Client: One residue stands out at this site, a loop phenylalanine of the target that meets both the framework and CDR3 of my nanobody. The target is a lipid/polyisoprenoid-binding YceI-like domain-containing protein from Bacteroidota.

Target sequence: MKNLMLTCIVLFTTPIIAQTKTHILNTEQSVINWQGSYSFSFSEHRGTVQFKKGSLITTDGNIINGTFVIDMTTISNEDYLKGWGPVKHLRNKDFFDVDSFPEASLVITSINYFKNTNTHEVFANLKIKGISKPVKFYANVDGNKKTFKTKFIIDRTRWGITYNNELKDKTISDAVEFDVLLQF

Starting nanobody: QVQLVESGGGSVQAGGSLRLSCAASGTTLGDLRTGWFRQAPGKEREGVAALIPLLGLTYYADSVKGRFTVSLDNAKNTVYLQMNSLKPEDTALYYCAARAYFFVWPVEEERYVYWGQGTQVTVSA

Co-folded model of the target and the binder:
Amino acid sequence: MKNLMLTCIVLFTTPIIAQTKTHILNTEQSVINWQGSYSFSFSEHRGTVQFKKGSLITTDGNIINGTFVIDMTTISNEDYLKGWGPVKHLRNKDFFDVDSFPEASLVITSINYFKNTNTHEVFANLKIKGISKPVKFYANVDGNKKTFKTKFIIDRTRWGITYNNELKDKTISDAVEFDVLLQF
Amino acid sequence: QVQLVESGGGSVQAGGSLRLSCAASGTTLGDLRTGWFRQAPGKEREGVAALIPLLGLTYYADSVKGRFTVSLDNAKNTVYLQMNSLKPEDTALYYCAARAYFFVWPVEEERYVYWGQGTQVTVSA
């Protein structure tokens, strides 16, 4: 009895290993600009707030998540001389309540990349005043400069920030506008 | 160049209705904050209604709540003010205005407010 053994040689290809990198936020070179306005006026108040820390994670150069912590105690108004005017009110309990909630955070949940416009559609959870809500914004990412730029708008009442001026004609808009530069 | 052109003003008796239109060129109103303002003779200009399309927010002065409705037609690039139950006190020159968001290019122009020339509304007793 002759048993014919067929030997199959299987060639194994070396798998391409995905490169995962953590990018640490440079908080000193990163900027959060904010703007608020009145409901019936195009007058505005502007200021800044600083990051405490942040990071992005990439796999093969694609952003897969990110976490950012904002130091709410740094909120400032650049339109007025130091320490007076609307900044003191923004820190109060009926607004941001900075003493009870010194940090805000943003956690990226998903990203869609649009190659034609080189834009990232970013979905995230934004936590302000202990309340987490989903937001969406568009970002421009420059891998050579290691920058992430975004501009977006929120309805502050989604975070329970409902303060308004009781004086008629001076009602405060629910819209808060942001212009953000992340440097890594 | 941005232009805002109001229309639809006129004379009407108290209790009547008018619809004001503000047609825009050189911009997309869906990307702007817009508003309706009015000025009666001898009075300061006052806000009537405002619209923030990106957030779906509308605001009304207390004097017009429940009577006036602001809306946007994106296809026509036109904002409307539907004015119902008109009163003699609503007599004024009505203006539409629009402003870019702080974050929309160009940032240097965010201080500019674009105004129409106005349309007269006269409400007789």
């Amino acid at each position: 009895m002759k048993n014919l053994m067929l030997t199959c040689i299987v060639l194994f290809t070396t798998p391409i290993i995905a490169q995962t990198k953590t990018h640490i936020l440079n908080t000193e070179q990163s900027v959060i600009n904010w703007q608020g306005s009145y409901s019936f006026s195009f007058s505005e108040h502007r200021g800044t707030v600083q990051f405490k820390k942040g990071s992005l994670i990439t796999t093969d150069g694609n952003i897969i998540n990110g976490t950012f912590v904002i130091d709410m105690t740094t909120i400032s108004n650049e339109d007025y001389l130091k320490g007076w005017g609307p900044v003191k009110h923004l820190r109060n309990k009926d607004f941001f309540d900075v003493d009870s909630f010194p940090e805000a955070s943003l956690v990226i949940t998903s990203i869609n990349y649009f190659k034609n416009t080189n834009t990232h559609e970013v979905f995230a959870n934004l936590k302000i005043k202990g309340i987490s809500k989903p937001v969406k914004f568009y970002a421009n990412v420059d891998g050579n400069k290691k920058t992430f730029k975004t501009k977006f708008i929120i309805d502050r009442t989604r975070w329970g920030i409902t303060y308004n001026n009781e004086l008629k004609d001076k009602t405060i808009s629910d819209a808060v506008e942001f212009d953000v530069l992340l440097q890594f | 160049q941005v232009q805002l052109v109001e229309s639809g003003g006129g004379s009407v008796q108290a209790g009547g209705s008018l619809r004001l239109s503000c047609a825009a060129s050189g911009t997309t109103l869906g990307d702007l904050r817009t508003g309706w303002f009015r000025q009666a003779p001898g009075k300061e200009r006052e806000g009537v209604a405002a619209l923030i399309p990106l957030l779906g927010l509308t605001y009304y002065a207390d004097s017009v709540k429940g009577r006036f409705t602001v809306s946007l037609d994106n296809a026509k690039n036109t904002v409307y003010l539907q004015m119902n139950s008109l009163k003699p006190e609503d007599t004024a020159l009505y203006y539409c205005a629009a402003r870019a968001y702080f974050f929309v290019w160009p940032v240097e122009e965010e201080r500019y407010v674009y105004w129409g020339q106005g349309t007269q509304v006269t409400v007789s007793a």

Consultant: That is the target's Phe42, which lies beside Phe40 in the same loop. Nearby, the binder's CDR2 and CDR3 cover a strand carrying the target's Ile153. Numbering runs sequentially along each chain, without an antibody scheme. Every structure and binding outcome here is computed, not measured. Each mutant is built on the best design so far, the template, and compared with it.

Client: Is the L55I mutant an improvement over the template?

Consultant: No, it's a predicted step backward. The binder's Leu55, in CDR2, rests against the target's Ile153, Ile154, Asp155 and Ala175. With isoleucine, no reliable binding arrangement emerges. It is just as greasy but branches nearer the backbone, so shape probably matters here.

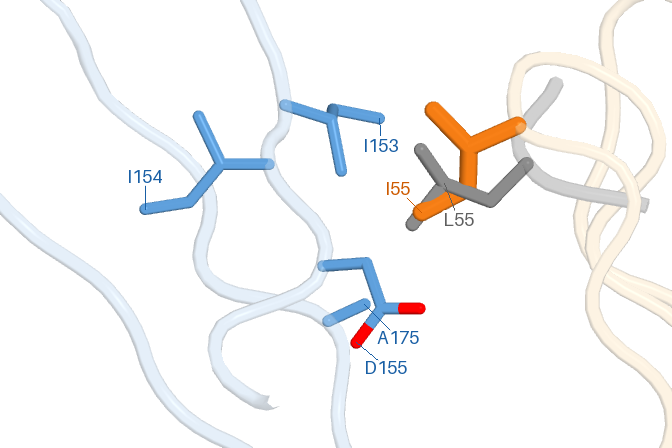
L55I beside target Ile153, Ile154, Asp155 and Ala175, with the old side chain gray, the new one orange and target residues blue. Here and below, any dashes link polar atoms that lie close in one sampled model; only those that persist from model to model count as bonds in the text.

Client: After I52V, L57F and Y59F, does the binder bind more or less avidly?

Consultant: Far less avidly, the predictions say. In CDR2, Ile52 grazes the target's Ile153, Leu57 leans on its Asp155, and Tyr59 lies against its Ser39 and Phe40 while hydrogen bonding to the Asp174 backbone. Phenylalanine lacks the hydroxyl for such a bond, but the mutant's placement is uncertain and no single mutation can be blamed.

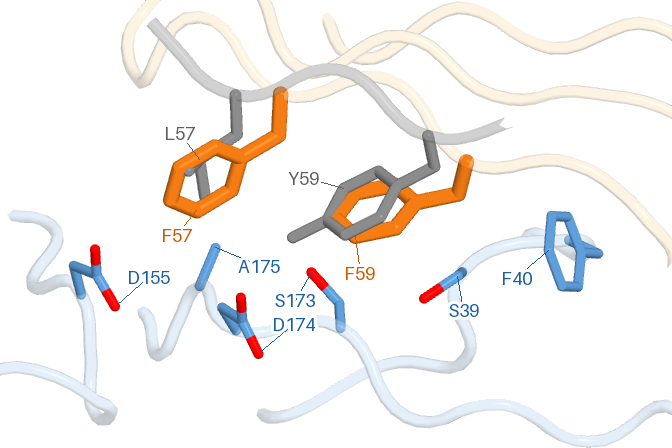
Y59F and L57F with target Ser39, Phe40, Asp155 and Asp174.

Client: What do I52Y, L57I and F103Y do to affinity?

Consultant: They lower predicted affinity. The new Tyr52 hydrogen bonds to the target's Ser173, and Ile57 still touches Asp155. In CDR3, however, Tyr103 loses the backbone hydrogen bond to the target's Lys151 and the packing along Lys151 to Ile153. The binder's Arg33 also loses its salt bridge to Glu177. Those losses may outweigh the gains.

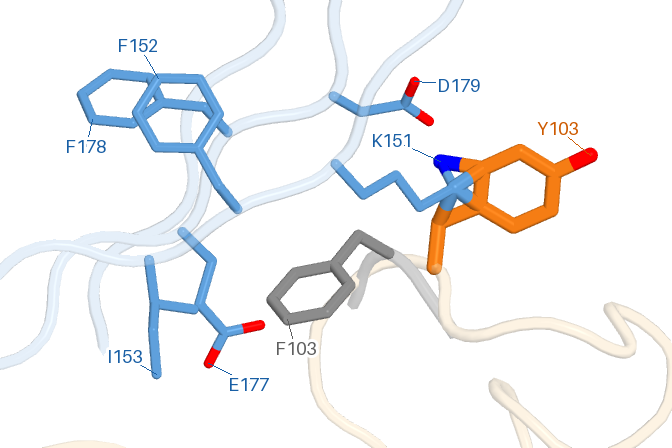
F103Y with target Lys151, Phe152, Ile153 and Glu177.

Client: If we swap in Y101F, F102K and E110S, does the binder hold on any differently?

Consultant: Yes, it is expected to lose hold. In CDR3, Tyr101 covers the target's Ile153 and Glu177, Phe102 spreads across the strands bearing Gln35 and Asp179, and Glu110 makes no lasting contact. The mutant has no dependable docked position. Trading the broad ring at 102 for a charged chain is one plausible cause.

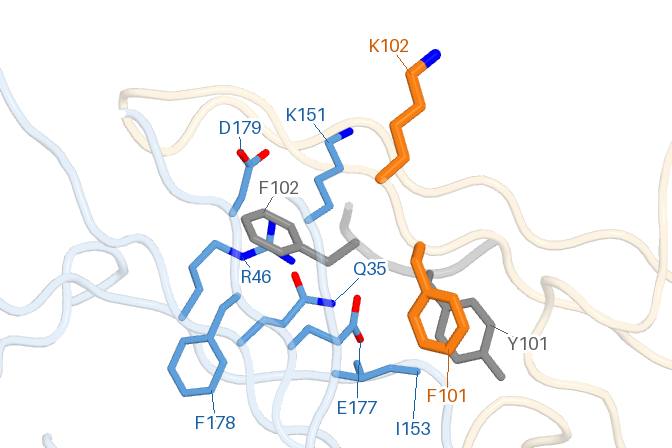
F102K and Y101F with target Gln35, Ile153, Glu177 and Asp179.

Client: Do G35D, Y59K and Y101E improve on the template?

Consultant: No, they are a large step backward in the predictions. Gly35, in CDR1, has no regular partner, while both tyrosines sit on the target. The mutant cannot be placed with confidence. It brings charges to a largely nonpolar face, including a glutamate near the target's Glu177, but their effects can't be separated.

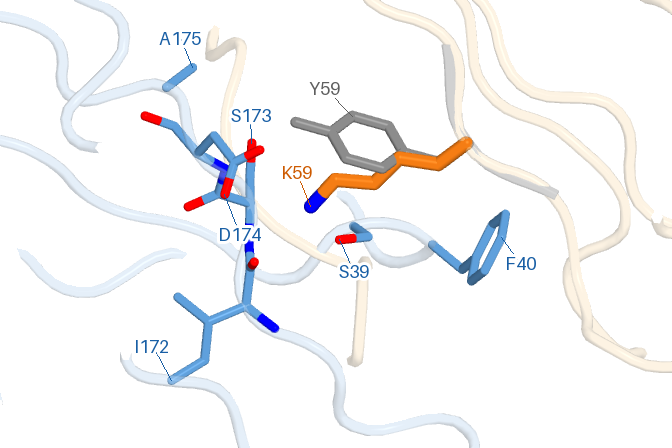
Y59K laid onto the earlier design's pose, with target Ser39, Phe40, Ser173 and Asp174.

Client: After F103Y alone, is binding more or less avid?

Consultant: Apparently neither; predicted binding looks unchanged. Tyr103 keeps the backbone hydrogen bond to the target's Lys151 but gives up the phenylalanine's packing. Elsewhere, the binder's Arg111 gains a salt bridge to the target's Glu44. The hydroxyl seems tolerated, so it alone doesn't account for the earlier setback with I52Y and L57I.

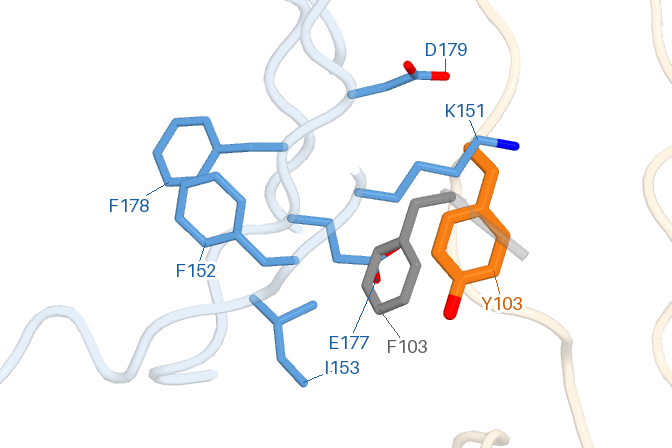
F103Y with target Lys151, Phe152, Ile153 and Glu177.

Client: What do G35L, E110H and V113L do to affinity?

Consultant: Nothing meaningful; computed affinity holds steady. Leu35 now reaches the target's Phe40, Ser41 and Phe42. Leu113 touches Phe42 as valine did, and position 110 stays uninvolved. But the binder's Phe37 loses Phe40, and its Arg33 loses the Glu177 salt bridge, so the added bulk may just exchange one contact for another.

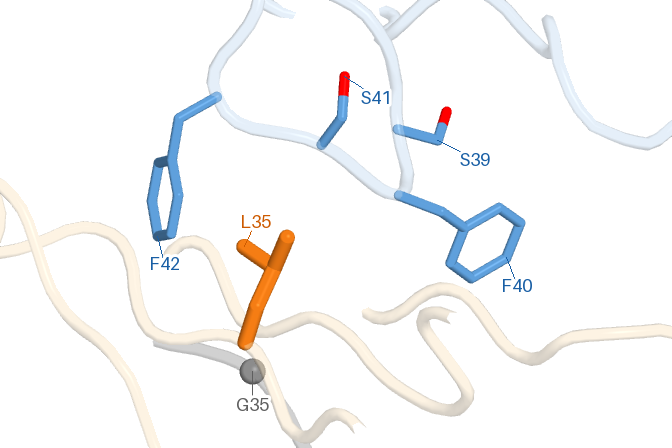
G35L with target Ser39, Phe40, Ser41 and Phe42.

Client: If we swap in Y59E, does the hold change?

Consultant: Yes, it is predicted to hold on better. Glu59 gives up the tyrosine's packing on the target's Phe40, keeps a hydrogen bond to the Asp174 backbone, and adds hydrogen bonds to Ser39 and Ser173. A carboxylate suits those hydroxyls, and linking the two loops apparently outweighs the nearby negative charge of Asp174. The binder's Arg111 also pairs with Glu44. This mutant becomes the template.

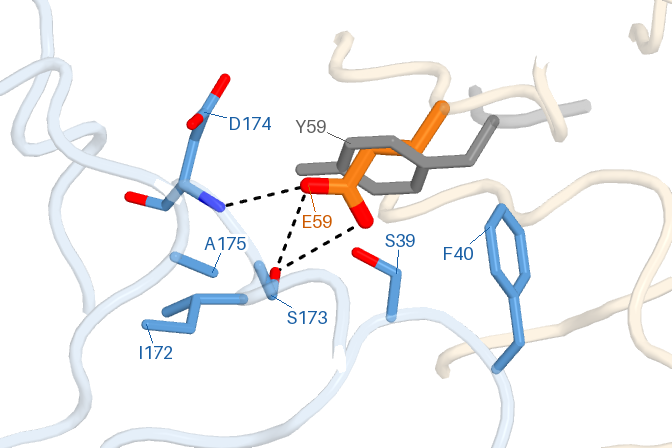
Y59E with target Ser39, Phe40, Ser173 and Asp174.

Client: Is R111G an improvement over that template?

Consultant: No, it's modelled as on par. Arg111, in CDR3, forms a salt bridge with the target's Glu44 but also sits near its positively charged Arg46. Glycine removes both the attraction and the repulsion, which may roughly cancel. The template keeps arginine.

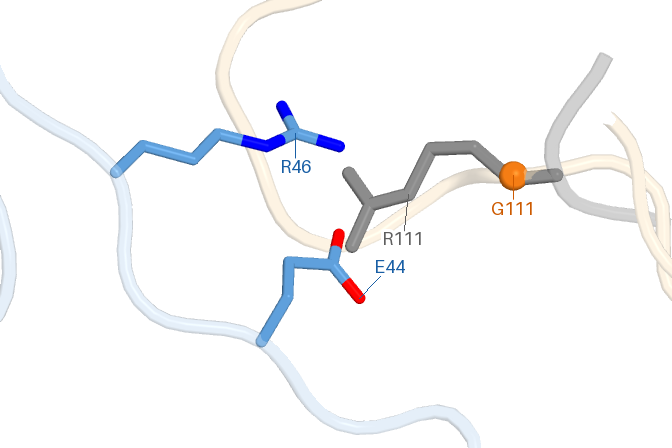
R111G with target Glu44 and Arg46.

Client: After L57F, does the binder bind more or less avidly?

Consultant: Much less avidly, by prediction. In this template, Leu57 only brushes the target's Asp155, Asp174 and Ala175, whereas Phe57 presses on Asp174. The contacts don't explain so large a drop, though a bulky ring may fit poorly against the loop that the binder's Glu59 grips.

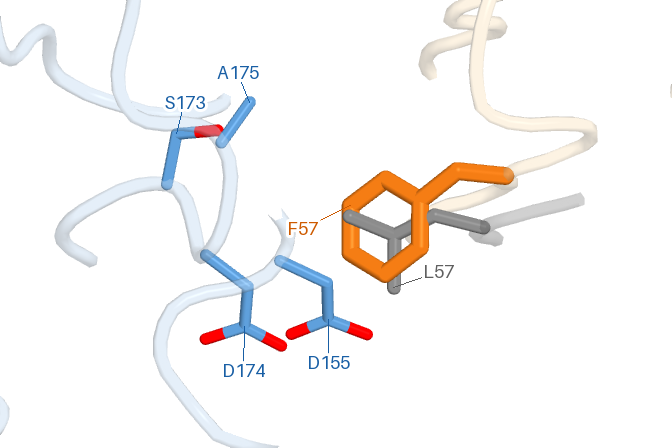
L57F with target Asp155, Ser173, Asp174 and Ala175.

Client: What do L55Q, Y101G and F102I do to affinity?

Consultant: They lower it sharply in the predictions. The binder's Leu55 and Tyr101 both cover the target's Ile153, and Phe102 now lies on Lys151. No trustworthy complex emerges for the mutant. Making one partner of Ile153 polar and deleting another side chain probably strips that hydrophobic spot of cover, though F102I may contribute.

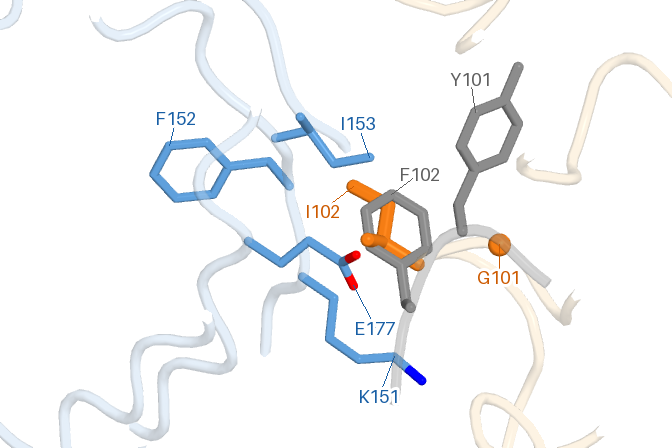
F102I and Y101G with target Lys151, Phe152, Ile153 and Glu177.

Client: If we swap in Y101L, V104G and W105P, does it hold on differently?

Consultant: Yes, the modelled hold is better. Leu101 keeps nonpolar contact with the target's Ile153. Val104 only skimmed Lys151, and neither Gly104 nor Pro105 has a steady partner. The binder's Phe103 gains the target's Trp34 and Leu57 gains Ala175, although Leu54 leaves Ile153. Glycine and proline may reshape CDR3 helpfully, but credit belongs to the set, and all three enter the template.

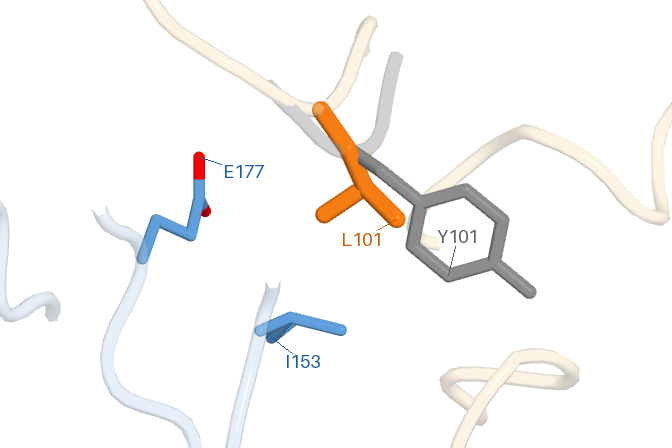
Y101L with target Ile153 and Glu177.

Client: Are F102L, E108P and Y112P an improvement over the template?

Consultant: Yes, a predicted improvement. Leu102 sheds the ring's contacts with the target's Phe152 and Ile153 but keeps Lys151 and the backbone hydrogen bond to Glu177. Positions 108 and 112 have no steady target contact before or after, so the prolines may act by stiffening CDR3. The binder's Leu54 returns to Ile153, and its Ala61 meets Phe40. All three are carried forward, with their separate shares unknown.

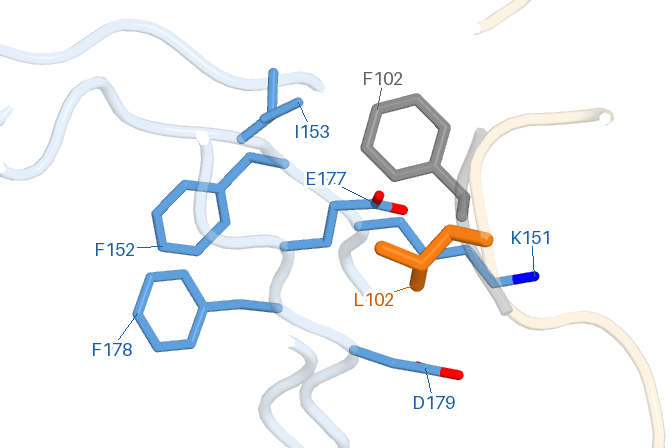
F102L with target Lys151, Phe152, Ile153 and Glu177.

Client: After L54Q, L101I and L102V, is binding more or less avid?

Consultant: Less avid, the models suggest. Leu54, in CDR2, sits on the target's Ile153, which the polar Gln54 scarcely reaches. Ile101 retains Ile153 and adds Glu177, while Val102 preserves the leucine's contacts. Thinner cover on Ile153 is a reasonable suspect, although two side chains branching near the backbone could also strain CDR3.

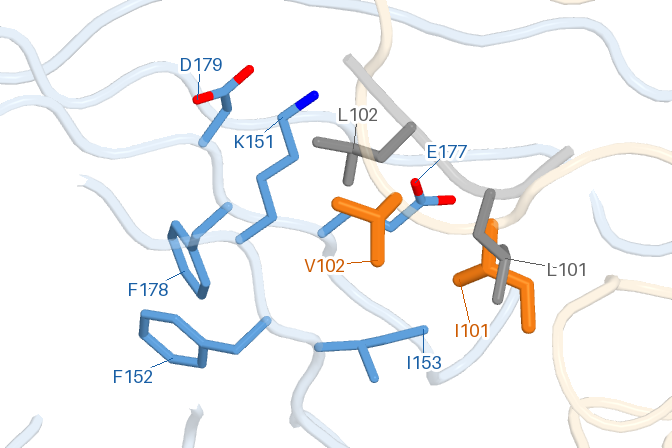
L102V and L101I with target Lys151, Ile153 and Glu177.

Client: What do L54V, E59Y and V107S do to affinity?

Consultant: They lower the expected affinity. Val54 still touches the target's Ile153, and position 107 stays clear of the target. Tyr59 regains Phe40 but forfeits the hydrogen bonds to Ser39 and Ser173, while the binder's Leu57 and Ala61 lose their hold on Ala175 and Phe40. That agrees with the earlier preference for glutamate, without isolating it.

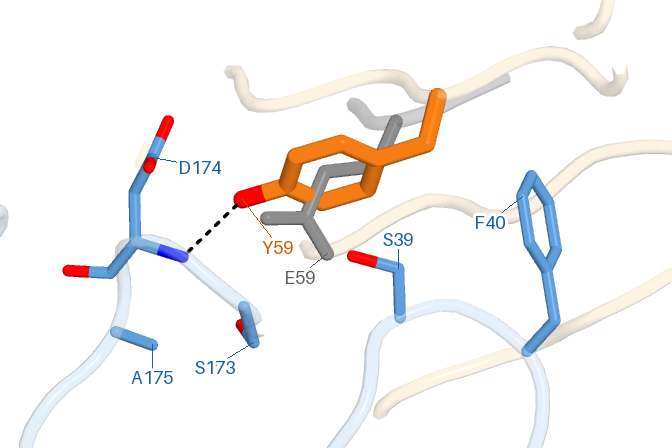
E59Y with target Ser39, Phe40, Ser173 and Asp174.

Client: If we swap in L101W, does the binder hold on any differently?

Consultant: Yes, it is predicted to lose hold. Trp101 keeps the target's Ile153 and extends to Ala175 and Glu177. Meanwhile the binder's Leu54 loses Ile153, Leu57 loses Ala175, and Glu59 no longer packs against Ser39. The large ring seems to gain contact by crowding out CDR2.

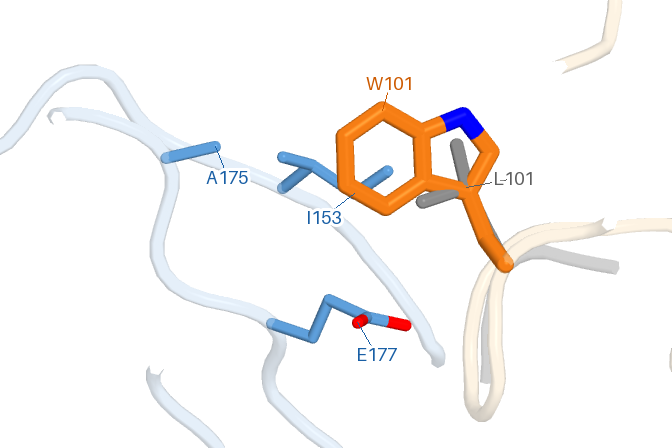
L101W with target Ile153, Ala175 and Glu177.

Client: Which design is best overall?

Consultant: The one carrying Y59E, Y101L, F102L, V104G, W105P, E108P and Y112P. It is predicted to bind far better than the starting nanobody, with a confidently modelled interface.

Final sequence: QVQLVESGGGSVQAGGSLRLSCAASGTTLGDLRTGWFRQAPGKEREGVAALIPLLGLTEYADSVKGRFTVSLDNAKNTVYLQMNSLKPEDTALYYCAARALLFGPPVPEERPVYWGQGTQVTVSA

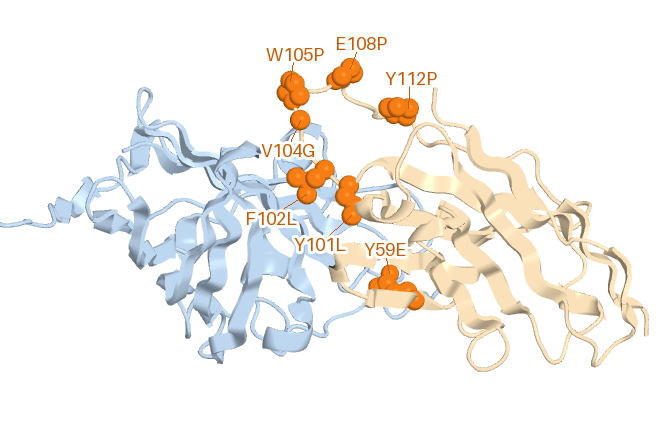
The final complex, with the target pale blue, the binder pale orange and side chains that differ from the start as orange spheres.

Client: So what does this target want from a binder?

Consultant: The predictions favor nonpolar cover of moderate size over the target's Ile153, supplied by leucines at binder positions 54, 55 and 101. They favor an acid at 59, bridging the target's Ser39 and Ser173, with leucine beside it at 57.

In the best model, the target's Phe40 and Phe42 nestle against the binder's Phe37 and its neighbors, with Ala61 on Phe40 and Ala97, Arg99, Val113 and Trp115 on Phe42. The binder's Leu102 hydrogen bonds through its backbone to Glu177, and its aromatic Phe103 lies across the strands bearing Trp34 and Phe178. Glycine and prolines in the noncontacting parts of CDR3 accompany the predicted gains, while the charge at 111 looks dispensable.

The predictions argue against isoleucine at 55, phenylalanine at 57 and tryptophan at 101. Less certainly, since those mutations come in groups, they discourage polar or missing side chains around the target's Ile153.